An arginine on a β-strand, with a histidine and a leucine nearby, marks the site where an antibody Fv is modelled against a PaaI family thioesterase from Peptoniphilaceae. All structures and binding changes here come from computation, and none is confirmed by measurement.

Target: MEAWREQRVQEIFQRFTSLFDLTILEHTDDEIHARWHVDKTVLNPADIAHGGAVFSVTDAICAALGLRNNHLLTKSVSFYYYHSVLPGDAYITASFQKVGSYTSVMAAEVRQEGKLCAKGMFDMAYMPQAEQIEME

Starting Fv: VH: QVQLVQSGAEVKKPGASVKVSCKAFGYTFTLHYIHWVRQAPGQGLEWVGWINPFKGNSRYAQKFQGRVTMTRDTSISTAYMELSRLRSDDTAVYYCARLFNFLGNKYLDYWGQGTMVTVSS VL: DIQMTQSPSSVSASVGDRVTIACQASQSILSLLNWYQQRPGKAPQLLIYKASSLYSGVPSRFSGSGSGTDFTLTINSLQPEDFATYYCQQYFSSLYTFGGGTKLEIK

The predicted pose of the binder on its target:
Amino acid sequence: MEAWREQRVQEIFQRFTSLFDLTILEHTDDEIHARWHVDKTVLNPADIAHGGAVFSVTDAICAALGLRNNHLLTKSVSFYYYHSVLPGDAYITASFQKVGSYTSVMAAEVRQEGKLCAKGMFDMAYMPQAEQIEME
Amino acid sequence: QVQLVQSGAEVKKPGASVKVSCKAFGYTFTLHYIHWVRQAPGQGLEWVGWINPFKGNSRYAQKFQGRVTMTRDTSISTAYMELSRLRSDDTAVYYCARLFNFLGNKYLDYWGQGTMVTVSS
Amino acid sequence: DIQMTQSPSSVSASVGDRVTIACQASQSILSLLNWYQQRPGKAPQLLIYKASSLYSGVPSRFSGSGSGTDFTLTINSLQPEDFATYYCQQYFSSLYTFGGGTKLEIK
Repeated sequence: MEAWREQRVQEIFQRFTSLFDLTILEHTDDEIHARWHVDKTVLNPADIAHGGAVFSVTDAICAALGLRNNHLLTKSVSFYYYHSVLPGDAYITASFQKVGSYTSVMAAEVRQEGKLCAKGMFDMAYMPQAEQIEME
Repeated sequence: QVQLVQSGAEVKKPGASVKVSCKAFGYTFTLHYIHWVRQAPGQGLEWVGWINPFKGNSRYAQKFQGRVTMTRDTSISTAYMELSRLRSDDTAVYYCARLFNFLGNKYLDYWGQGTMVTVSS
Repeated sequence: DIQMTQSPSSVSASVGDRVTIACQASQSILSLLNWYQQRPGKAPQLLIYKASSLYSGVPSRFSGSGSGTDFTLTINSLQPEDFATYYCQQYFSSLYTFGGGTKLEIK
């Protein structure tokens, strides 16, 4: 990837991740592991993380795992909530389950204090070259 | 050409407050956290805290909780650090620095020139 | 708080020497550690990120290694411009901490 393109990808990715206190702990070709510090800016009226925030950070981590190919977009997701995510540190893992010619499947989990809080299967599709205008 | 330019040196008496500014140039201000790091004369670097200029939220080192407030004005791309109830051991150079954060890499890539704050009676 | 302990606090060496600086974390920080160089009167500058990756423009005589709690910065064939103070810094926590520094002096 050319240097100016790499810098632009970094800036675009940071637009979204600036909404959350995320730290990527490990990132391999197949897996990504991150810590999300849940603060009060993402809580719902019950003082637990908004379900949309839990989904959004998980989708962002899946997108980060796909950035090495820089052609993957979230096509569809089955996402399940098992336990509330509370203020404090939560951990997100995402991994490739299948890498296909036109789509890939990722599994992702959100855990806090050892509990599985949410889990999703992300069907990721390649982004066509003509739709990469933000990467310019 | 990324640049952070800080306000000038300050001399304060114990018990007073100081507010240091850090103006950012050459990048989109809201897309990078600003960290504050201080260094007492002849001593090492001490992390004070960070601010997210996009959301305006902050985290502070435990030592400074209750005495430090970090703010920003996005219209002029400027971050501020205010330290209250100053003591003689708050005498230090105060640096602002920009956080680079991408794909598991986090580091302070550009630093301001530093602001000397002297606390003496 | 994660405490970062550097050793030695100072070291005297000659141009051409190989110098090794250690940094130890009070708990595992994986590889989420940076090294900075600070010359007298200047702001710090990044040398190594994520324990072992060389920052752009940094000479190849600098290298970093380690993971978990124990980390090392090595300078091979010391040059005159390398006499400075070196700091490790962890970012495993959102509350960052620096090591106490290692001052590298001309012998």

Numbering runs sequentially along each chain. At the start, the light chain meets target Arg35 and Leu25, while the heavy chain spans helical target residues such as Gln10 and Gln14 and reaches His37 and Asp39. Each mutant is built on and compared with the baseline, the best design so far, which changes only where stated.

## Mutant 1: CDR-L1

Light-chain Leu32, which rests against target Leu25, changes to Val. Here the mutation raises predicted binding greatly, and this mutant becomes the baseline.

Val keeps the Leu25 contact, but the pose shifts. Heavy-chain Tyr33, Trp50 and Lys55 gain interactions with target Asp21, His37 and Asp39, respectively, while some helix contacts are lost. The shorter side chain may let the Fv seat more favorably.

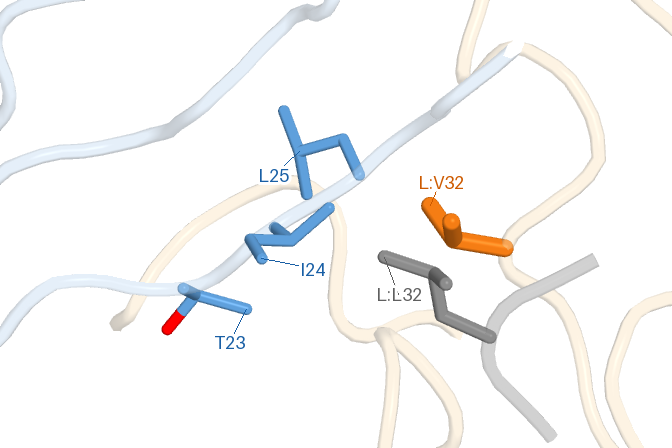
Light-chain Leu32 (gray) to Val (orange), with target Thr23, Ile24 and Leu25 (blue). Only one of the repeated predictions is pictured each time, with dashes for its possible hydrogen bonds; a bond that most other predictions lack is treated as absent in the text.

## Mutant 2: CDR-H2, H3 and L2

The mutations are heavy-chain Lys55 to Asn, heavy-chain Lys106 to Ser and light-chain Lys50 to Phe. On the target, the first lysine engages Leu19, Asp39 and Thr41, the second bonds to Thr23, and the third grazes Leu25. If these changes were made, predicted binding would probably be about the same.

Both heavy-chain positions lose their bonds, while Phe50 meets target Glu26. Gains may offset losses.

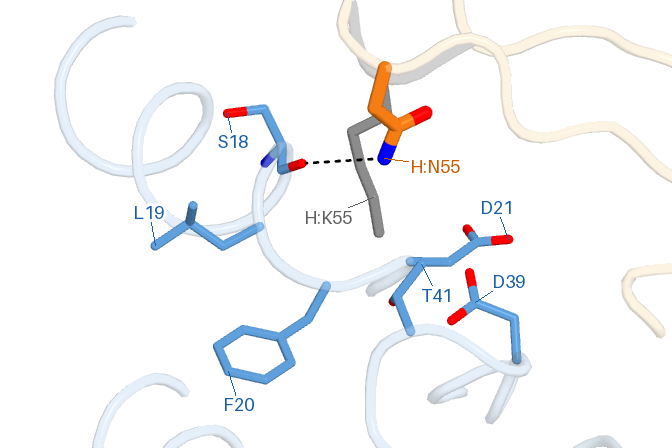
Heavy-chain Lys55 to Asn, with target Ser18, Leu19, Asp39 and Thr41.

## Mutant 3: CDR-L3

Light-chain Tyr91, which lies against target Thr23 and bonds through its backbone to target Arg35, changes to Ala. In terms of predicted binding, this is a large step backward.

The complex cannot be modelled reliably. The ring probably fills space and supports the loop against the strands.

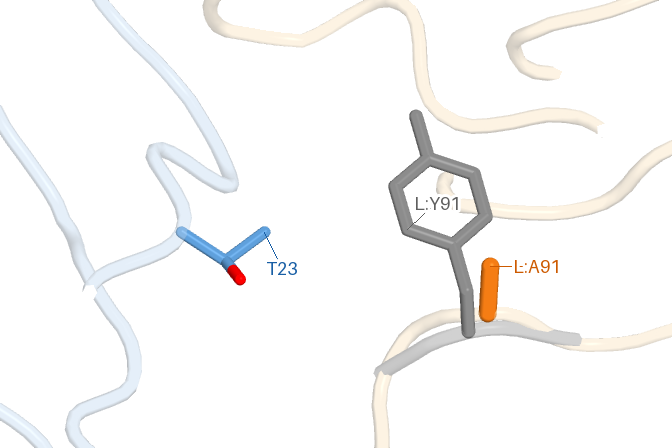
Light-chain Tyr91 to Ala, laid onto the baseline pose, with target Thr23.

## Mutant 4: CDR-H1, H2 and H3

This mutant combines heavy-chain Leu31 to Tyr, Lys55 to His and Leu103 to Phe. Leu31 has no stable partner, Lys55 engages target Leu19, Asp39 and Thr41, and Leu103 touches target Val9. On this prediction, the mutations would make binding weaker.

Tyr31 remains unengaged, His55 only brushes target Asp39, and Phe103 meets target Gln10, Ile24 and His27. No cause is isolated, and mutant 2 tolerates losing Lys55.

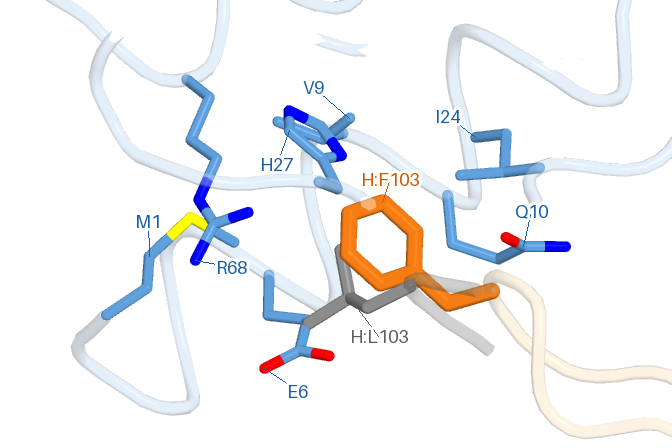
Heavy-chain Leu103 to Phe, with target Val9, Gln10, Ile24 and His27.

## Mutant 5: CDR-L3

Light-chain Phe92 changes to Tyr. The Phe ring contacts target Leu25 and Tyr91, and its backbone bonds to target Arg35 and Tyr91. Predicted affinity, with the baseline as reference, is maintained.

All these contacts persist, so the hydroxyl seems to add little.

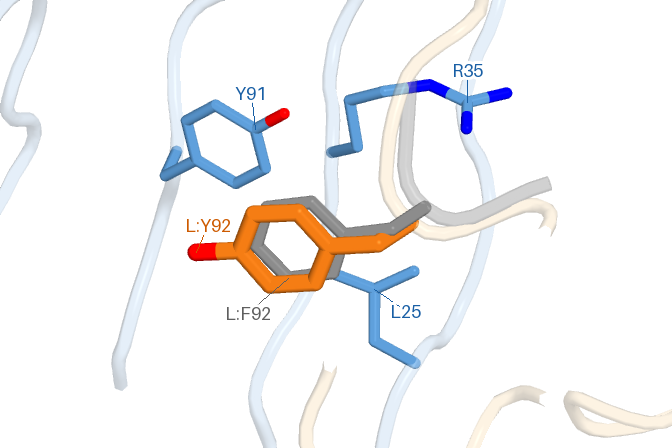
Light-chain Phe92 to Tyr, with target Leu25, Arg35 and Tyr91.

## Mutant 6: CDR-H2

Heavy-chain Arg59, which leans on target His37 and forms a salt bridge with target Asp89, changes to His. In the presence of this mutation, modelled binding appears essentially unaffected.

His59 keeps the His37 contact without the salt bridge, suggesting that this charge pair is dispensable.

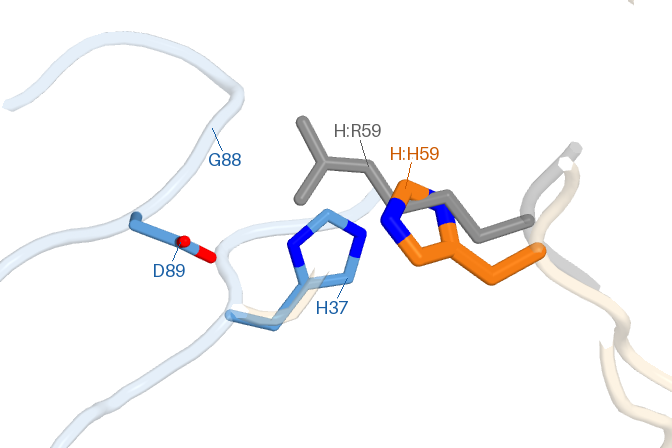
Heavy-chain Arg59 to His, with target His37, Gly88 and Asp89.

## Mutant 7: CDR-L3

Light-chain Ser93, whose backbone bonds to target Arg35 and whose hydroxyl bonds to target Asp89, changes to Leu. Here the mutation sharply lowers predicted binding.

No dependable pose emerges. Leu has no hydroxyl to offer the carboxylate and is probably too bulky for this polar spot.

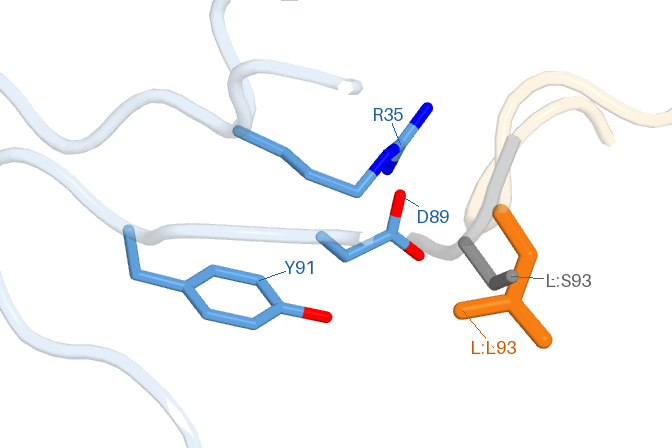
Light-chain Ser93 to Leu, with target Arg35, Asp89 and Tyr91.

## Mutant 8: CDR-H3

Heavy-chain Asn101, in marginal contact with target Gln10, changes to Tyr. If this mutation were made, binding would be expected to suffer.

Tyr101 lies against target Phe13 and Thr23 and hydrogen-bonds to target Gln10, Gln14 and Ile24. These added contacts do not explain the decline.

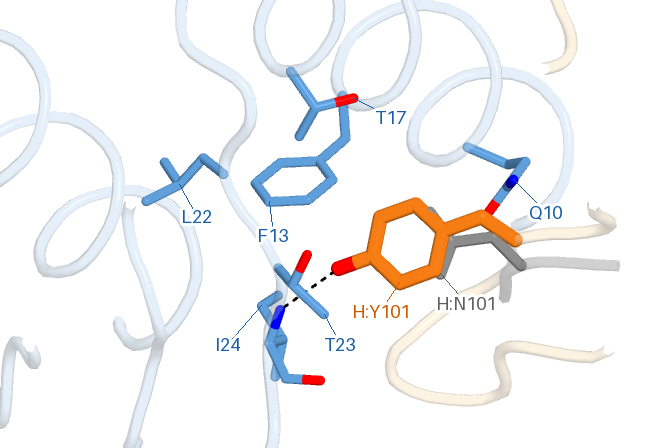
Heavy-chain Asn101 to Tyr, with target Gln10, Phe13, Thr23 and Ile24.

## Mutant 9: CDR-H1, H3 and L3

Heavy-chain Leu31 to Tyr and Phe102 to Gly accompany light-chain Phe92 to Tyr. Leu31 has no lasting contact, Phe102 touches target Glu6, and Phe92 engages target Leu25, Arg35 and Tyr91. In terms of predicted binding, the set is an improvement, and all three mutations enter the baseline.

Tyr31 rests on target Gln14 and bonds to target Arg15, while Tyr92 retains the Leu25 and Arg35 contacts. Gly102 skims the surface, and neighboring heavy-chain Asn101 gains a bond to the target Leu22 backbone. Glycine may let the loop settle, although its effect is not isolated.

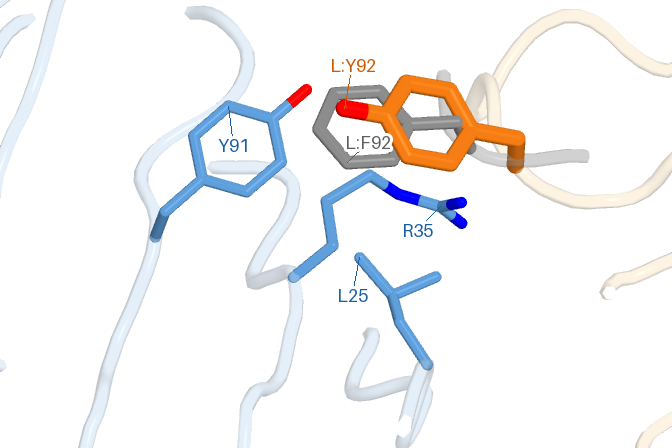
Light-chain Phe92 to Tyr, with target Leu25, Arg35 and Tyr91.

## Mutant 10: CDR-H3

Heavy-chain Asn105, which only brushes target Glu6 and Ile24, changes to Val. On this prediction, binding would be weaker.

Val still grazes Ile24, but heavy-chain Phe100 and Asn101 lose their respective interactions with target Gln10 and Leu22. A β-branched residue may distort the loop.

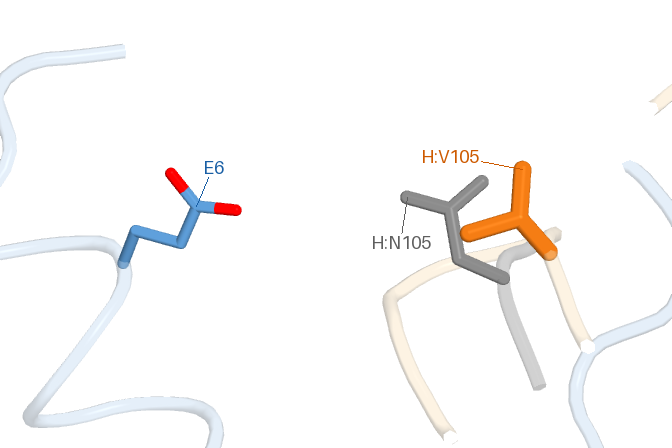
Heavy-chain Asn105 to Val, with target Glu6.

## Mutant 11: CDR-H1

Heavy-chain Tyr31, which contacts target Gln14 and Arg15, changes to Val. Computed affinity stays near that of the baseline.

Val finds no consistent partner, while heavy-chain interactions with target Asp21, His37 and Asp39 return. The tyrosine's contacts seem replaceable.

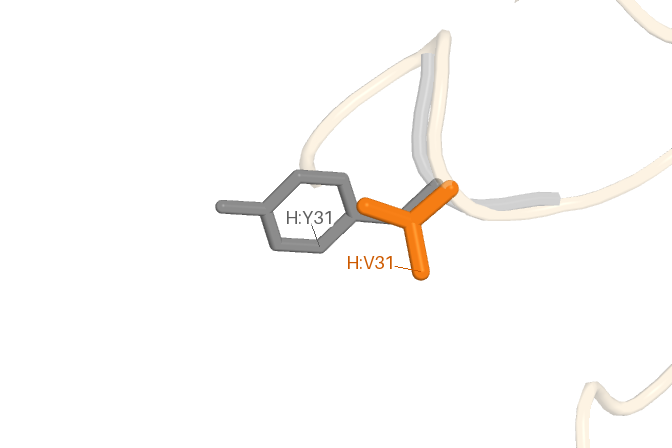
Heavy-chain Tyr31 to Val, with the baseline binder laid onto the new pose.

## Mutant 12: CDR-H3

Heavy-chain Asn101, now touching target Phe13 and bonded to the target Leu22 backbone, changes to Met. With this mutation present, modelled binding appears diminished.

Met bonds only through its backbone, to target Gln10. Like Tyr earlier, it lacks the side-chain amide that this position may prefer.

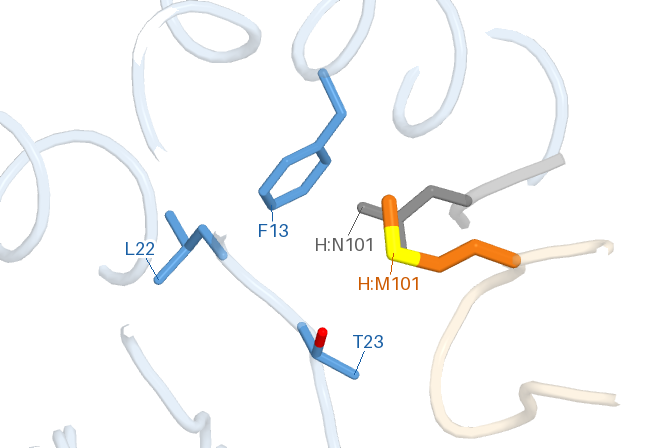
Heavy-chain Asn101 to Met, with target Phe13, Leu22 and Thr23.

## Mutant 13: CDR-H3 and L3

Heavy-chain Asn101 to Tyr and Asn105 to Tyr join light-chain Ser93 to Glu. Asn101 contacts target Phe13 and Leu22, Asn105 skims target Glu6 and Ile24, and Ser93 bonds to target Arg35. Here the mutations lower predicted binding severely.

The Fv cannot be placed with confidence. Glu93 might repel target Asp89, but each position also fares worse when mutated alone, so the cause is unresolved.

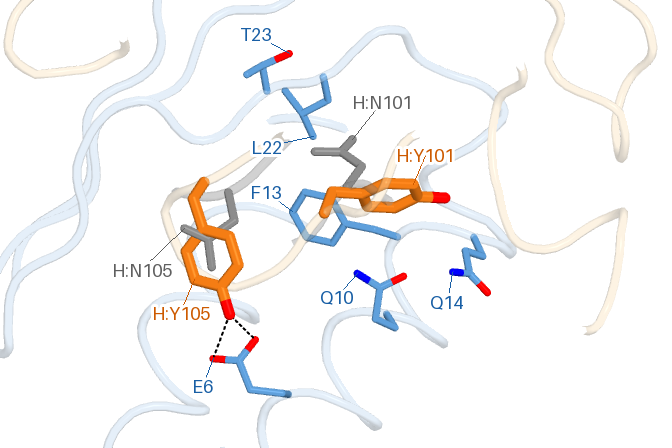
Heavy-chain Asn101 to Tyr and Asn105 to Tyr, with target Glu6, Phe13 and Leu22.

## Mutant 14: CDR-H1 and L3

The mutations are heavy-chain Tyr31 to Met and Tyr33 to Phe, with light-chain Tyr92 to Trp. Tyr31 contacts target Gln14 and Arg15, Tyr33 bonds to target Ser18, and Tyr92 engages target Leu25 and Arg35. If these changes were made, predicted binding would probably be compromised.

Met31 and Phe33 lose the tyrosines' hydrogen bonds, while Trp92 adds contacts with target His33 and Tyr91. Since position 31 tolerates Val, the other mutations are likelier causes, though neither is tested alone.

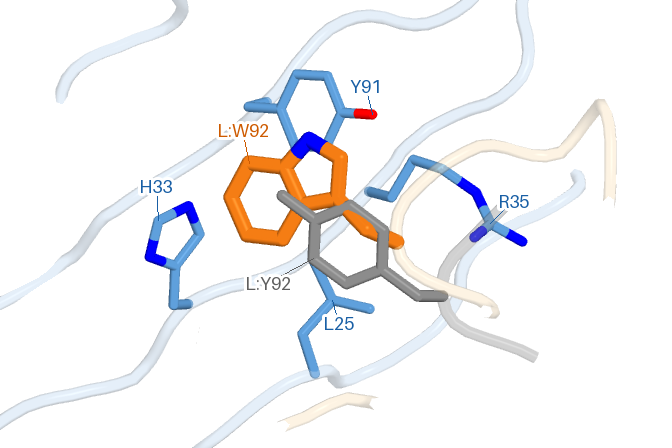
Light-chain Tyr92 to Trp, with target Leu25, His33, Arg35 and Tyr91.

## Mutant 15: CDR-L3

Light-chain Ser94, hydrogen-bonded to target His37 and Asp89, changes to Asn. In terms of predicted binding, this is a major setback.

Asn keeps a bond to His37 and lies against target Arg35, but loses Asp89. A small hydroxyl side chain probably fits beside that carboxylate better than an amide.

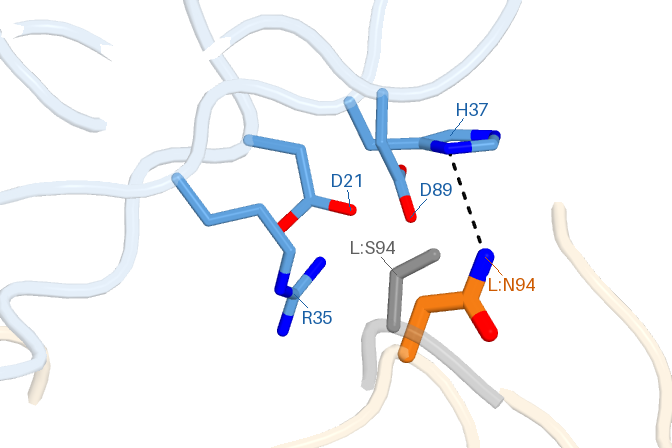
Light-chain Ser94 to Asn, with target Arg35, His37 and Asp89.

## Mutant 16: CDR-H3

Heavy-chain Lys106 changes to Val. The lysine pairs with target Asp21 and bonds to target Thr23, close to the positive charge of target Arg35. On this prediction, the mutation would make binding stronger, and it joins the baseline.

Val rests against Thr23, and heavy-chain Tyr33 and Asn52 now bond to Asp21. Removing charge repulsion while retaining packing may explain the gain. Ser in mutant 2 also removes the charge, but makes no stable contact.

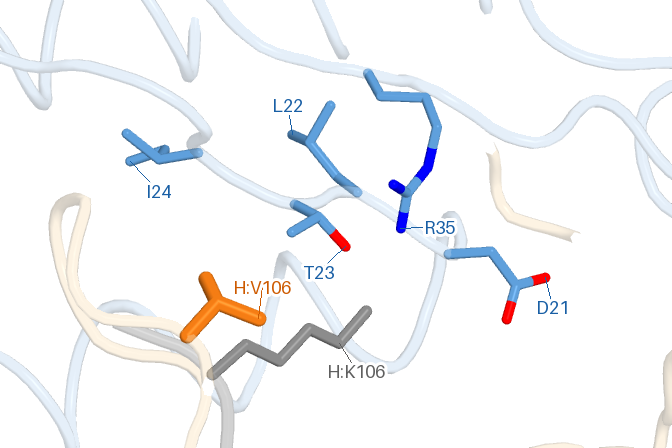
Heavy-chain Lys106 to Val, with target Asp21, Thr23 and Arg35.

## Mutant 17: CDR-H3

Heavy-chain Asn101, which bonds to the target Leu22 backbone and touches target Thr23, changes to Gln. Predicted affinity relative to the baseline is roughly maintained.

Gln preserves the Leu22 bond and adds one to Thr23, consistent with a preference for an amide here.

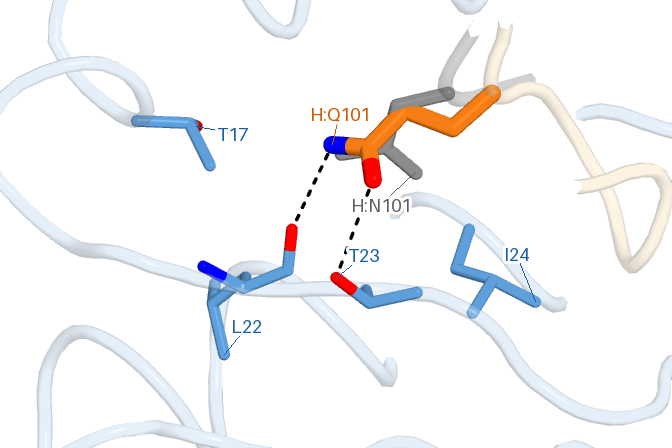
Heavy-chain Asn101 to Gln, with target Thr17, Leu22, Thr23 and Ile24.

## What the predictions favor

The best design is mutant 16, predicted to bind far better than the start. It carries heavy-chain Leu31 to Tyr, Phe102 to Gly and Lys106 to Val, with light-chain Leu32 to Val and Phe92 to Tyr.

Final Fv: VH: QVQLVQSGAEVKKPGASVKVSCKAFGYTFTYHYIHWVRQAPGQGLEWVGWINPFKGNSRYAQKFQGRVTMTRDTSISTAYMELSRLRSDDTAVYYCARLFNGLGNVYLDYWGQGTMVTVSS VL: DIQMTQSPSSVSASVGDRVTIACQASQSILSVLNWYQQRPGKAPQLLIYKASSLYSGVPSRFSGSGSGTDFTLTINSLQPEDFATYYCQQYYSSLYTFGGGTKLEIK

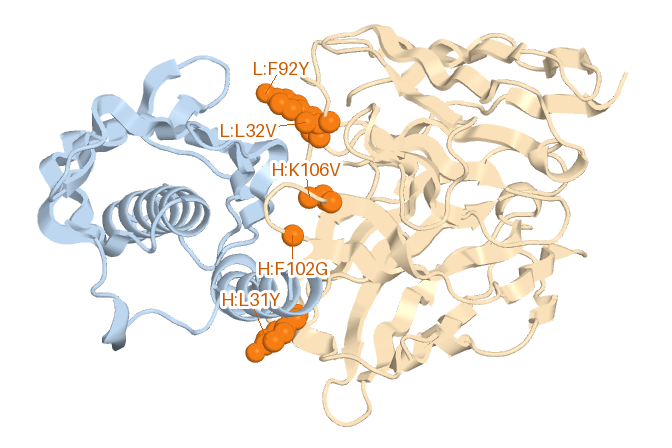
The final complex, with the target pale blue, the binder pale orange and side chains that differ from the start as orange spheres.

The predicted interface depends most on light-chain residues 91 to 94, which lie along target Leu25, Arg35, His37 and Asp89. In the light chain, the predictions favor Tyr at 91, Phe or Tyr at 92, small Ser side chains at 93 and 94, and a compact Val at 32.

In the heavy chain, they favor an amide at 101 facing the target Leu22 backbone, Asn at 105, and an uncharged Val at 106 against target Thr23. Polar heavy-chain residues at 33, 52, 55 and 57 surround target Asp21. Gly102 is supported only in combination, and heavy-chain positions 31 and 59 tolerate the single replacements tried.

The predictions argue against removing the light-chain Tyr91 ring, enlarging light-chain Ser93 or Ser94, placing Met or Tyr at heavy-chain 101, or keeping a positive charge beside target Arg35.